The starting design is a 123-residue nanobody that rests its CDR1 and CDR3 loops against a rhodanese-related sulfurtransferase from Flavobacteriales. All structures and binding outcomes described here are computed, and none comes from an experiment.

Target sequence: MSTTITEFKHVKEYLEKEALVLDVRTEAEYNEGHVKDSLHIVLDELEYEIDQLKALQKPIITCCRSGARSQKAKDILEENGIDVINGGPWQHVESYI

Starting nanobody: QLQLVESGGGLVQPGGSLRLSCEASGFPFRYNVMGWYRQAPGKQRELVAFITQNGSTDYADSVKGRFTISRDNAKNTVYLQMNSLRPEDTAIYYCAKAKGLRPPTEPSAYNNWGKGTPVTVSS

Residues are numbered sequentially along each chain, without an antibody numbering scheme. In CDR1, the backbone of Gly26 hydrogen-bonds to target His34, Pro28 lies along a target loop, and Tyr31 meets target Leu20 and Leu56. In CDR3, Leu101 and Arg102 sit against the target helix that carries Glu49 and Gln52. Elsewhere, binder Asn111 touches target Glu27, and framework Leu2 touches target Tyr30. This design is the first baseline, and each variant is compared with the best design up to that point.

## Positions 28 and 101

What happens when binder Pro28 changes to Phe and Leu101 to Ile? The proline contacts target Asp37, Ser38 and Leu39, while the leucine meets target Gln52 and Leu53 and makes a backbone hydrogen bond to Glu49.

The pair is predicted to stabilize the complex, and this variant becomes the baseline. Phe28 reaches target Leu20 in place of Leu39, which Ile101 picks up. Binder Asn112 gains a hydrogen bond to target Glu27, Leu2 shifts from target Tyr30 to Asn31, and Arg102 loses a hydrogen bond to the backbone of target Tyr48. Better coverage of the target's leucines may explain the gain, though neither mutation can be credited alone.

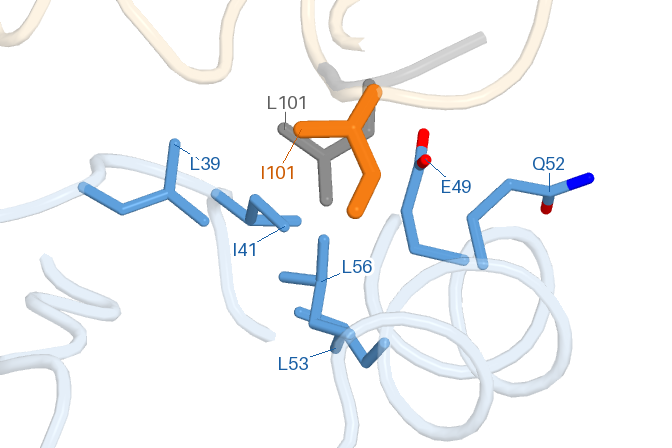
Leu101 to Ile, with the old side chain gray, the new one orange, and target residues including Leu39, Gln52 and Leu53 blue. Throughout, dashed lines are the polar contacts of just the one model drawn; the discussion ignores those that don't recur across predictions.

## Proline at 31

How does the binder respond to changing Tyr31 to Pro? The tyrosine lies against target Leu20 and Leu56.

Predicted affinity decreases sharply, and the nanobody cannot be placed reliably. Proline removes the aromatic ring and constrains the backbone, either of which could disrupt this part of CDR1.

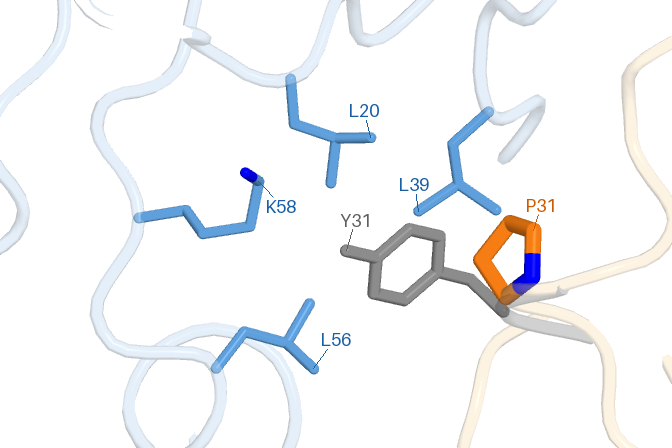
Tyr31 to Pro, laid onto the baseline pose near target Leu20, Leu39, Leu56 and Lys58.

## Tyrosine at 32

What does changing binder Asn32 to Tyr do? The asparagine only grazes target Leu39.

Predicted affinity is essentially unchanged, so the baseline keeps Asn32. The tyrosine settles against target Leu39 and hydrogen-bonds to the backbone of His40, while binder Leu2 loses target Asn31. The added contacts bring no evident net benefit.

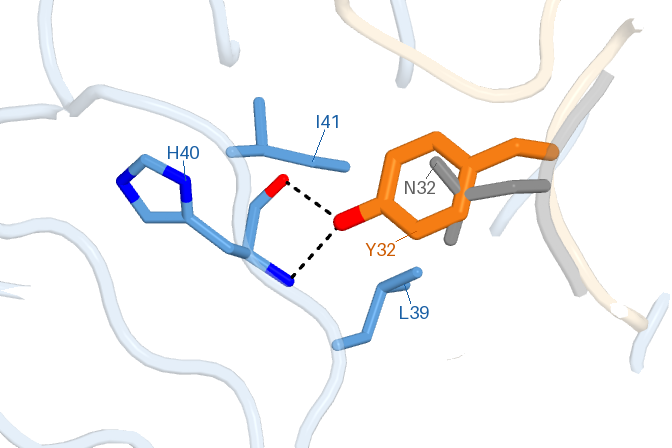
Asn32 to Tyr beside target Leu39, His40 and Ile41.

## Lysine at 100

What follows from changing Gly100 to Lys in CDR3? The glycine makes only faint contact with target Ile41 and Glu49.

This mutation is predicted to impair binding severely, and no dependable binding arrangement emerges. Although nearby target glutamates might seem to suit a positive charge, there is probably too little room for the side chain.

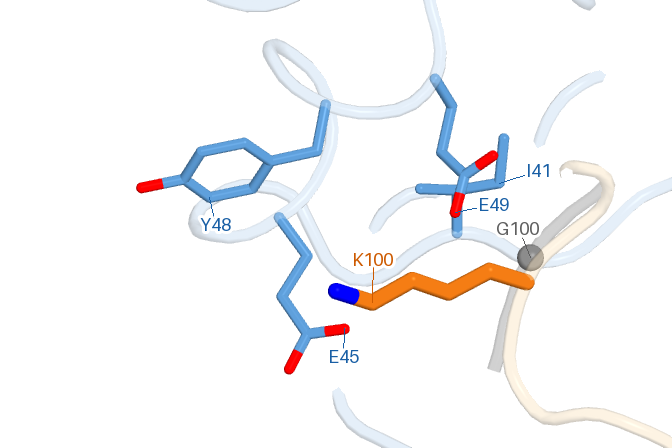
Gly100 to Lys with target Ile41, Glu45, Tyr48 and Glu49.

## Positions 27 and 100

How do the binder mutations Phe27 to Trp and Gly100 to His fare together? Phe27 just brushes target Tyr30, as Gly100 does target Ile41 and Glu49.

Together they are predicted to destabilize the complex greatly, leaving its geometry uncertain. Crowding at position 100 would fit the lysine result, but the tryptophan may also contribute.

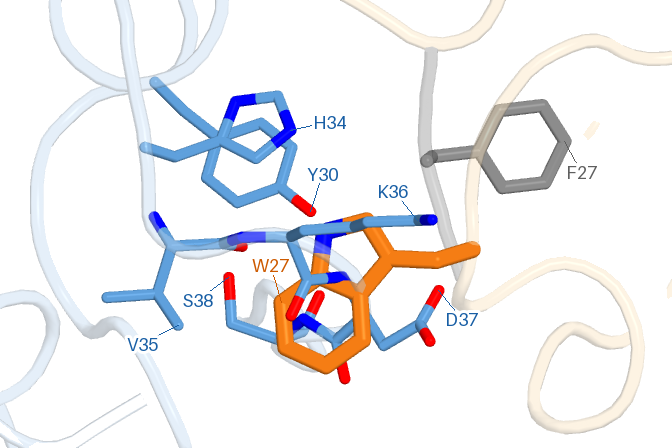
Phe27 to Trp, laid onto the baseline pose near target Tyr30, His34 and Asp37.

## Threonine at 102

What is the effect of changing binder Arg102 to Thr? The arginine lies against target Tyr48, Glu49 and Gln52, holding Glu49 through both a salt bridge and a backbone hydrogen bond.

Predicted affinity stays about level, and Arg102 is retained. Threonine keeps the backbone bond and the Gln52 contact, and adds hydrogen bonds to target Glu49 and the Tyr48 backbone. Binder Phe28 also gains target Leu39. These contacts may offset the lost salt bridge.

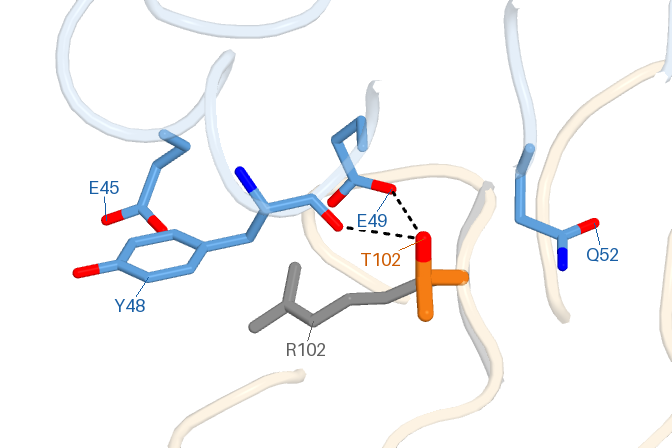
Arg102 to Thr beside target Glu45, Tyr48, Glu49 and Gln52.

## Tyrosine at 102

And what about changing binder Arg102 to Tyr? The same arginine contacts with target Tyr48, Glu49 and Gln52 are involved.

Here predicted affinity decreases steeply, with no trustworthy placement of the binder. Loss of charge alone is an unlikely cause, since threonine is also neutral. The rigid, bulky ring may fit poorly against the helix.

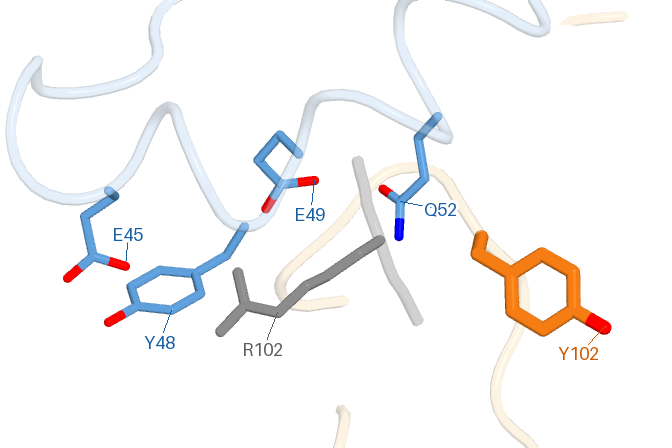
Arg102 to Tyr with target Glu45, Tyr48, Glu49 and Gln52.

## Serine at 26

What comes of changing Gly26 to Ser in CDR1? In the baseline, this glycine lightly touches target Tyr30 and His34.

The mutation is predicted to impair binding greatly, and the binder's position becomes uncertain. Such light contacts do not explain the result, but the loop may need a backbone shape that glycine adopts most easily.

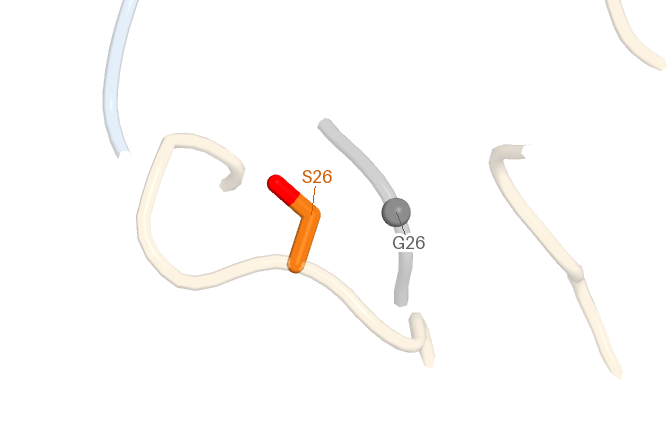
Gly26 to Ser, laid onto the baseline pose, with no target residue close enough to draw.

## Aspartate at 54

How does changing Asn54 to Asp in CDR2 affect the complex? The asparagine has no persistent contact with the target.

Predicted affinity increases, and Asp54 joins the baseline. The aspartate makes no lasting contact either, although binder Phe28 now also touches target Leu39. The effect may be indirect, and the contacts leave its cause open.

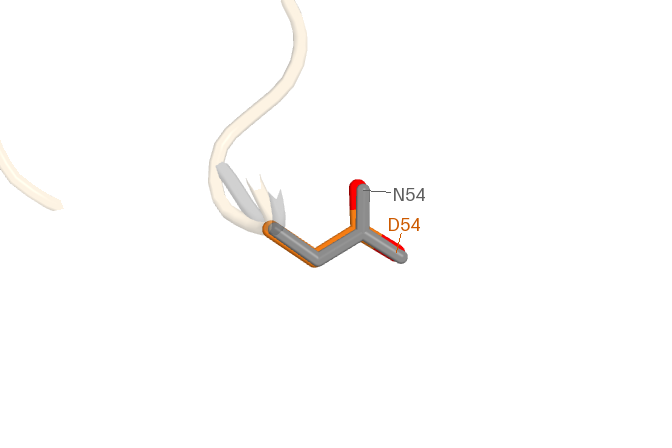
Asn54 to Asp, with no target residue near enough to show.

## Alanine at 100

What happens on changing binder Gly100 to Ala? This adds a methyl group where glycine skims target Ile41 and Glu49.

The change is predicted to destabilize the complex strongly. Alanine contacts target Glu49, but binder Lys99 loses its packing and salt bridge with target Glu45, and Phe28 loses target Leu39. Taken with the lysine and histidine variants, this suggests that the position needs glycine's small size or backbone freedom.

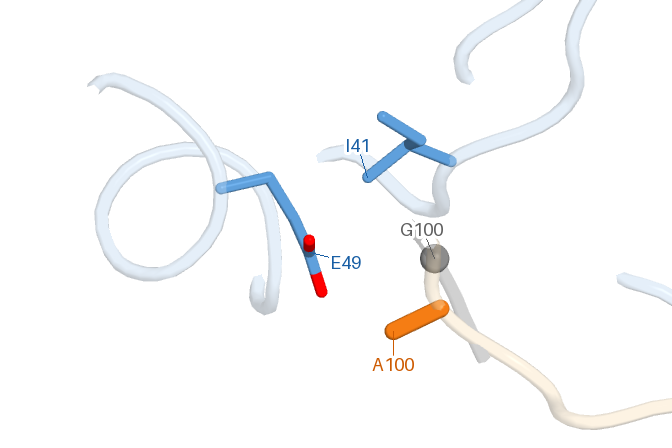
Gly100 to Ala beside target Ile41 and Glu49.

## Leucine at 28

How does the variant changing binder Phe28 to Leu compare? The ring spans target Leu20, Asp37, Ser38 and Leu39.

Leucine is predicted to impair binding. It keeps the loop contacts but misses target Leu20, and the salt bridge from binder Lys99 to target Glu45 disappears. Hydrophobic character alone seems insufficient without the ring's reach.

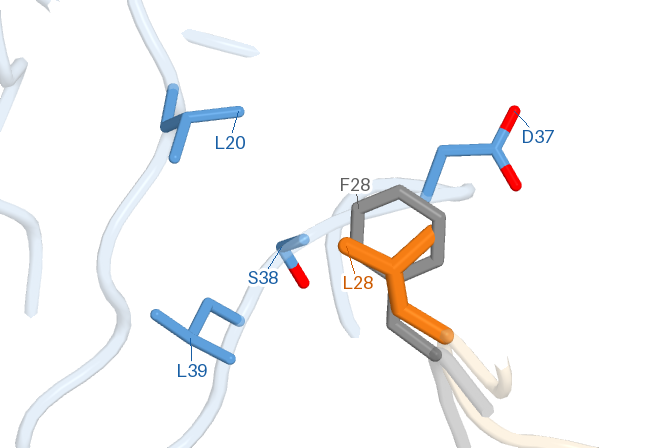
Phe28 to Leu with target Leu20, Asp37, Ser38 and Leu39.

## Positions 28 and 103

What results from pairing Phe28 to Pro with Pro103 to Arg in the binder? Phe28 covers target Leu20 and Asp37 through Leu39, and Pro103 rests on target Gln52.

There is a large decrease in predicted affinity. Pro28 does not reach target Leu20, and Arg103 finds no steady partner. Target Glu45 also loses binder Lys99 and forms a salt bridge with Arg102 instead. Lost packing in either loop could be responsible.

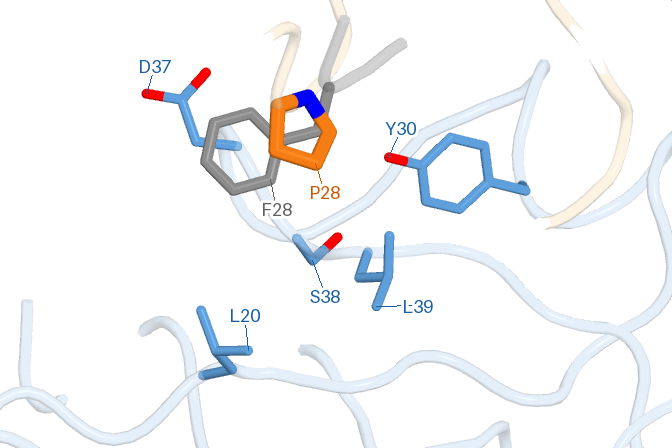
Phe28 to Pro near target Leu20, Tyr30, Asp37, Ser38 and Leu39.

## Serine at 104

What does changing Pro104 to Ser in CDR3 bring? This proline makes no sustained contact with the target.

The mutation is predicted to improve binding, and Ser104 is carried into the baseline. Serine has no steady target partner either, so contacts do not account for the gain. One possibility is that a less constrained backbone lets the neighboring residues sit more comfortably.

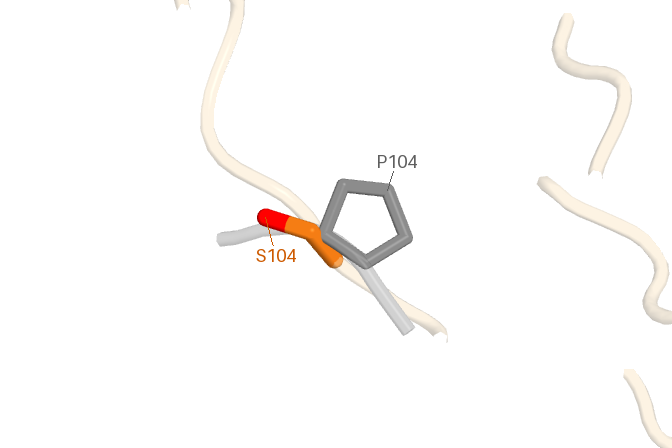
Pro104 to Ser, with no target residue close enough to appear.

## Positions 28 and 99

How does the binder fare with Phe28 to Arg and Lys99 to Asn? The phenylalanine contacts target Leu20 and Asp37 through Leu39, while the lysine lies against target Glu45 and forms a salt bridge with it.

The combination is predicted to destabilize the complex severely, and no reliable arrangement is found. It plausibly puts a charge beside hydrophobic residues while removing a favorable charge pair, but the two effects cannot be separated.

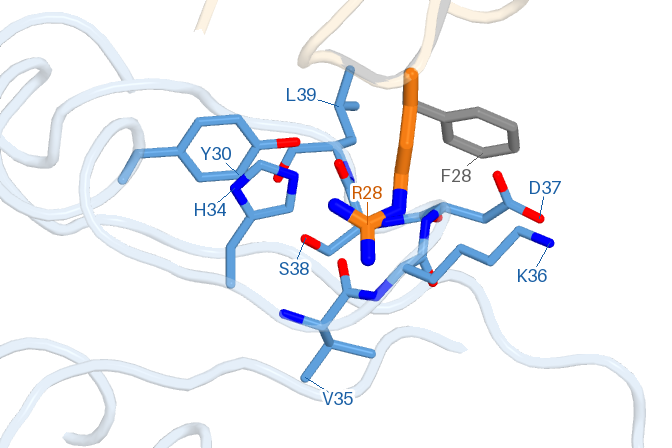
Phe28 to Arg, laid onto the baseline pose near target Tyr30, Asp37, Ser38 and Leu39.

## Asparagine at 28

What if the only mutation is binder Phe28 to Asn? A small amide replaces the ring that touches target Leu20, Asp37, Ser38 and Leu39.

Predicted affinity decreases. Asparagine contacts target Asp37 and hydrogen-bonds to its backbone, but gives up the other partners. The new bond apparently cannot make up for lost hydrophobic packing, which agrees with the leucine result in favoring a larger nonpolar group.

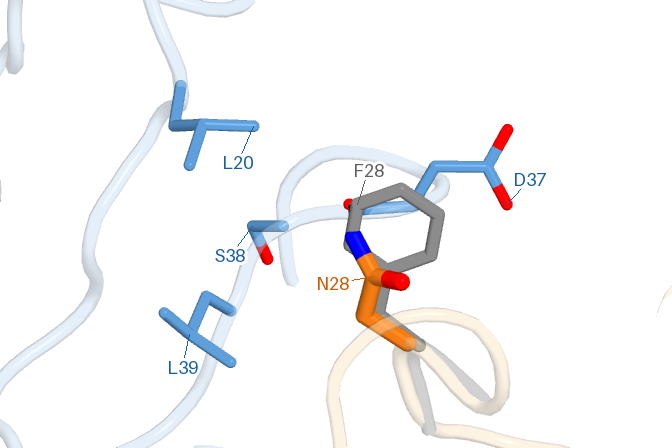
Phe28 to Asn beside target Leu20, Asp37, Ser38 and Leu39.

## Phenylalanine at 31

What is the result of changing binder Tyr31 to Phe? This removes the hydroxyl from the ring that meets target Leu20 and Leu56.

The mutation is predicted to impair binding. Phenylalanine touches the same leucines, so the contacts offer no explanation. The hydroxyl seems to matter, although no hydrogen-bond partner on the target is evident.

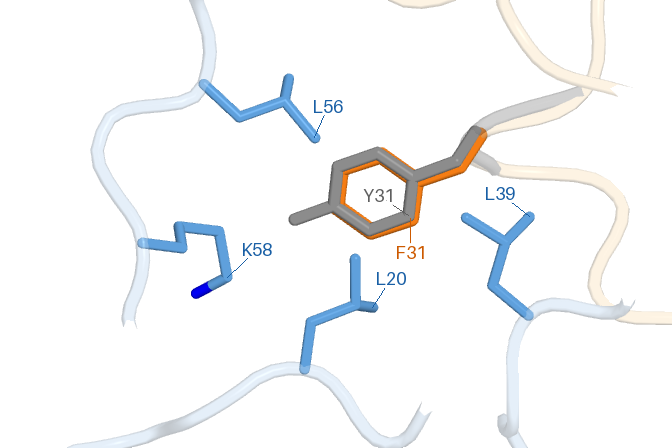
Tyr31 to Phe with target Leu20, Leu39, Leu56 and Lys58.

## Positions 26 and 101

What do the binder mutations Gly26 to Arg and Ile101 to Val do together? Gly26 lies near target Tyr30 and His34. Ile101 contacts target Leu39, Gln52, Leu53 and Leu56, and its backbone hydrogen-bonds to Glu49.

Predicted affinity decreases greatly, and the binding geometry is unresolved. Replacing glycine could be enough, as the serine variant suggests, though the shorter valine may also fill the hydrophobic patch less well.

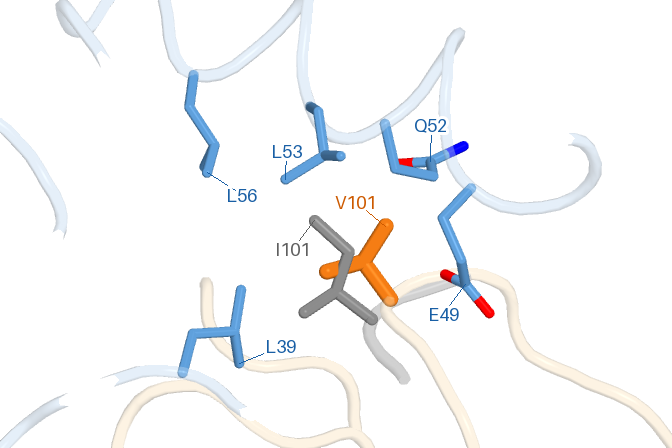
Ile101 to Val, laid onto the baseline pose among target Leu39, Glu49, Gln52, Leu53 and Leu56.

## The resulting design

The best design combines Pro28 to Phe, Asn54 to Asp, Leu101 to Ile and Pro104 to Ser. Its predicted affinity is far higher than that of the starting nanobody, and its interface is modelled with confidence.

Final nanobody: QLQLVESGGGLVQPGGSLRLSCEASGFFFRYNVMGWYRQAPGKQRELVAFITQDGSTDYADSVKGRFTISRDNAKNTVYLQMNSLRPEDTAIYYCAKAKGIRPSTEPSAYNNWGKGTPVTVSS

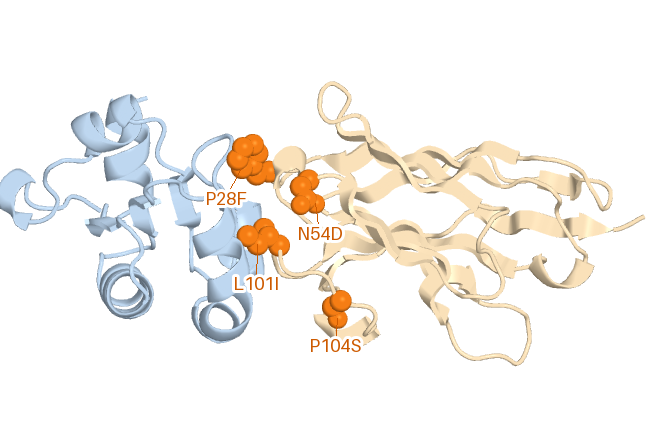
The whole final complex, with the target pale blue, the binder pale orange, and side chains that differ from the start as orange spheres.

What does this target want from a binder? The predictions favor covering its Leu20, Leu39, Leu53 and Leu56 with large side chains: phenylalanine at binder position 28, tyrosine at 31, and an aliphatic residue at 101, where isoleucine is never tested alone. Around this core, binder Lys99 and Arg102 pair with target Glu45 and Glu49, although a small hydrogen-bonding threonine serves about as well at 102. Binder Gln53, Pro103 and Asn112 add contacts with target Leu56, Gln52 and Glu27, respectively.

The predictions also favor glycine at binder positions 26 and 100 and, for less clear reasons, aspartate at 54 and serine at 104. They argue against adding even a small side chain at either glycine, placing a smaller or polar residue at 28, replacing Tyr31 with proline or phenylalanine, or putting a bulky tyrosine ring at 102.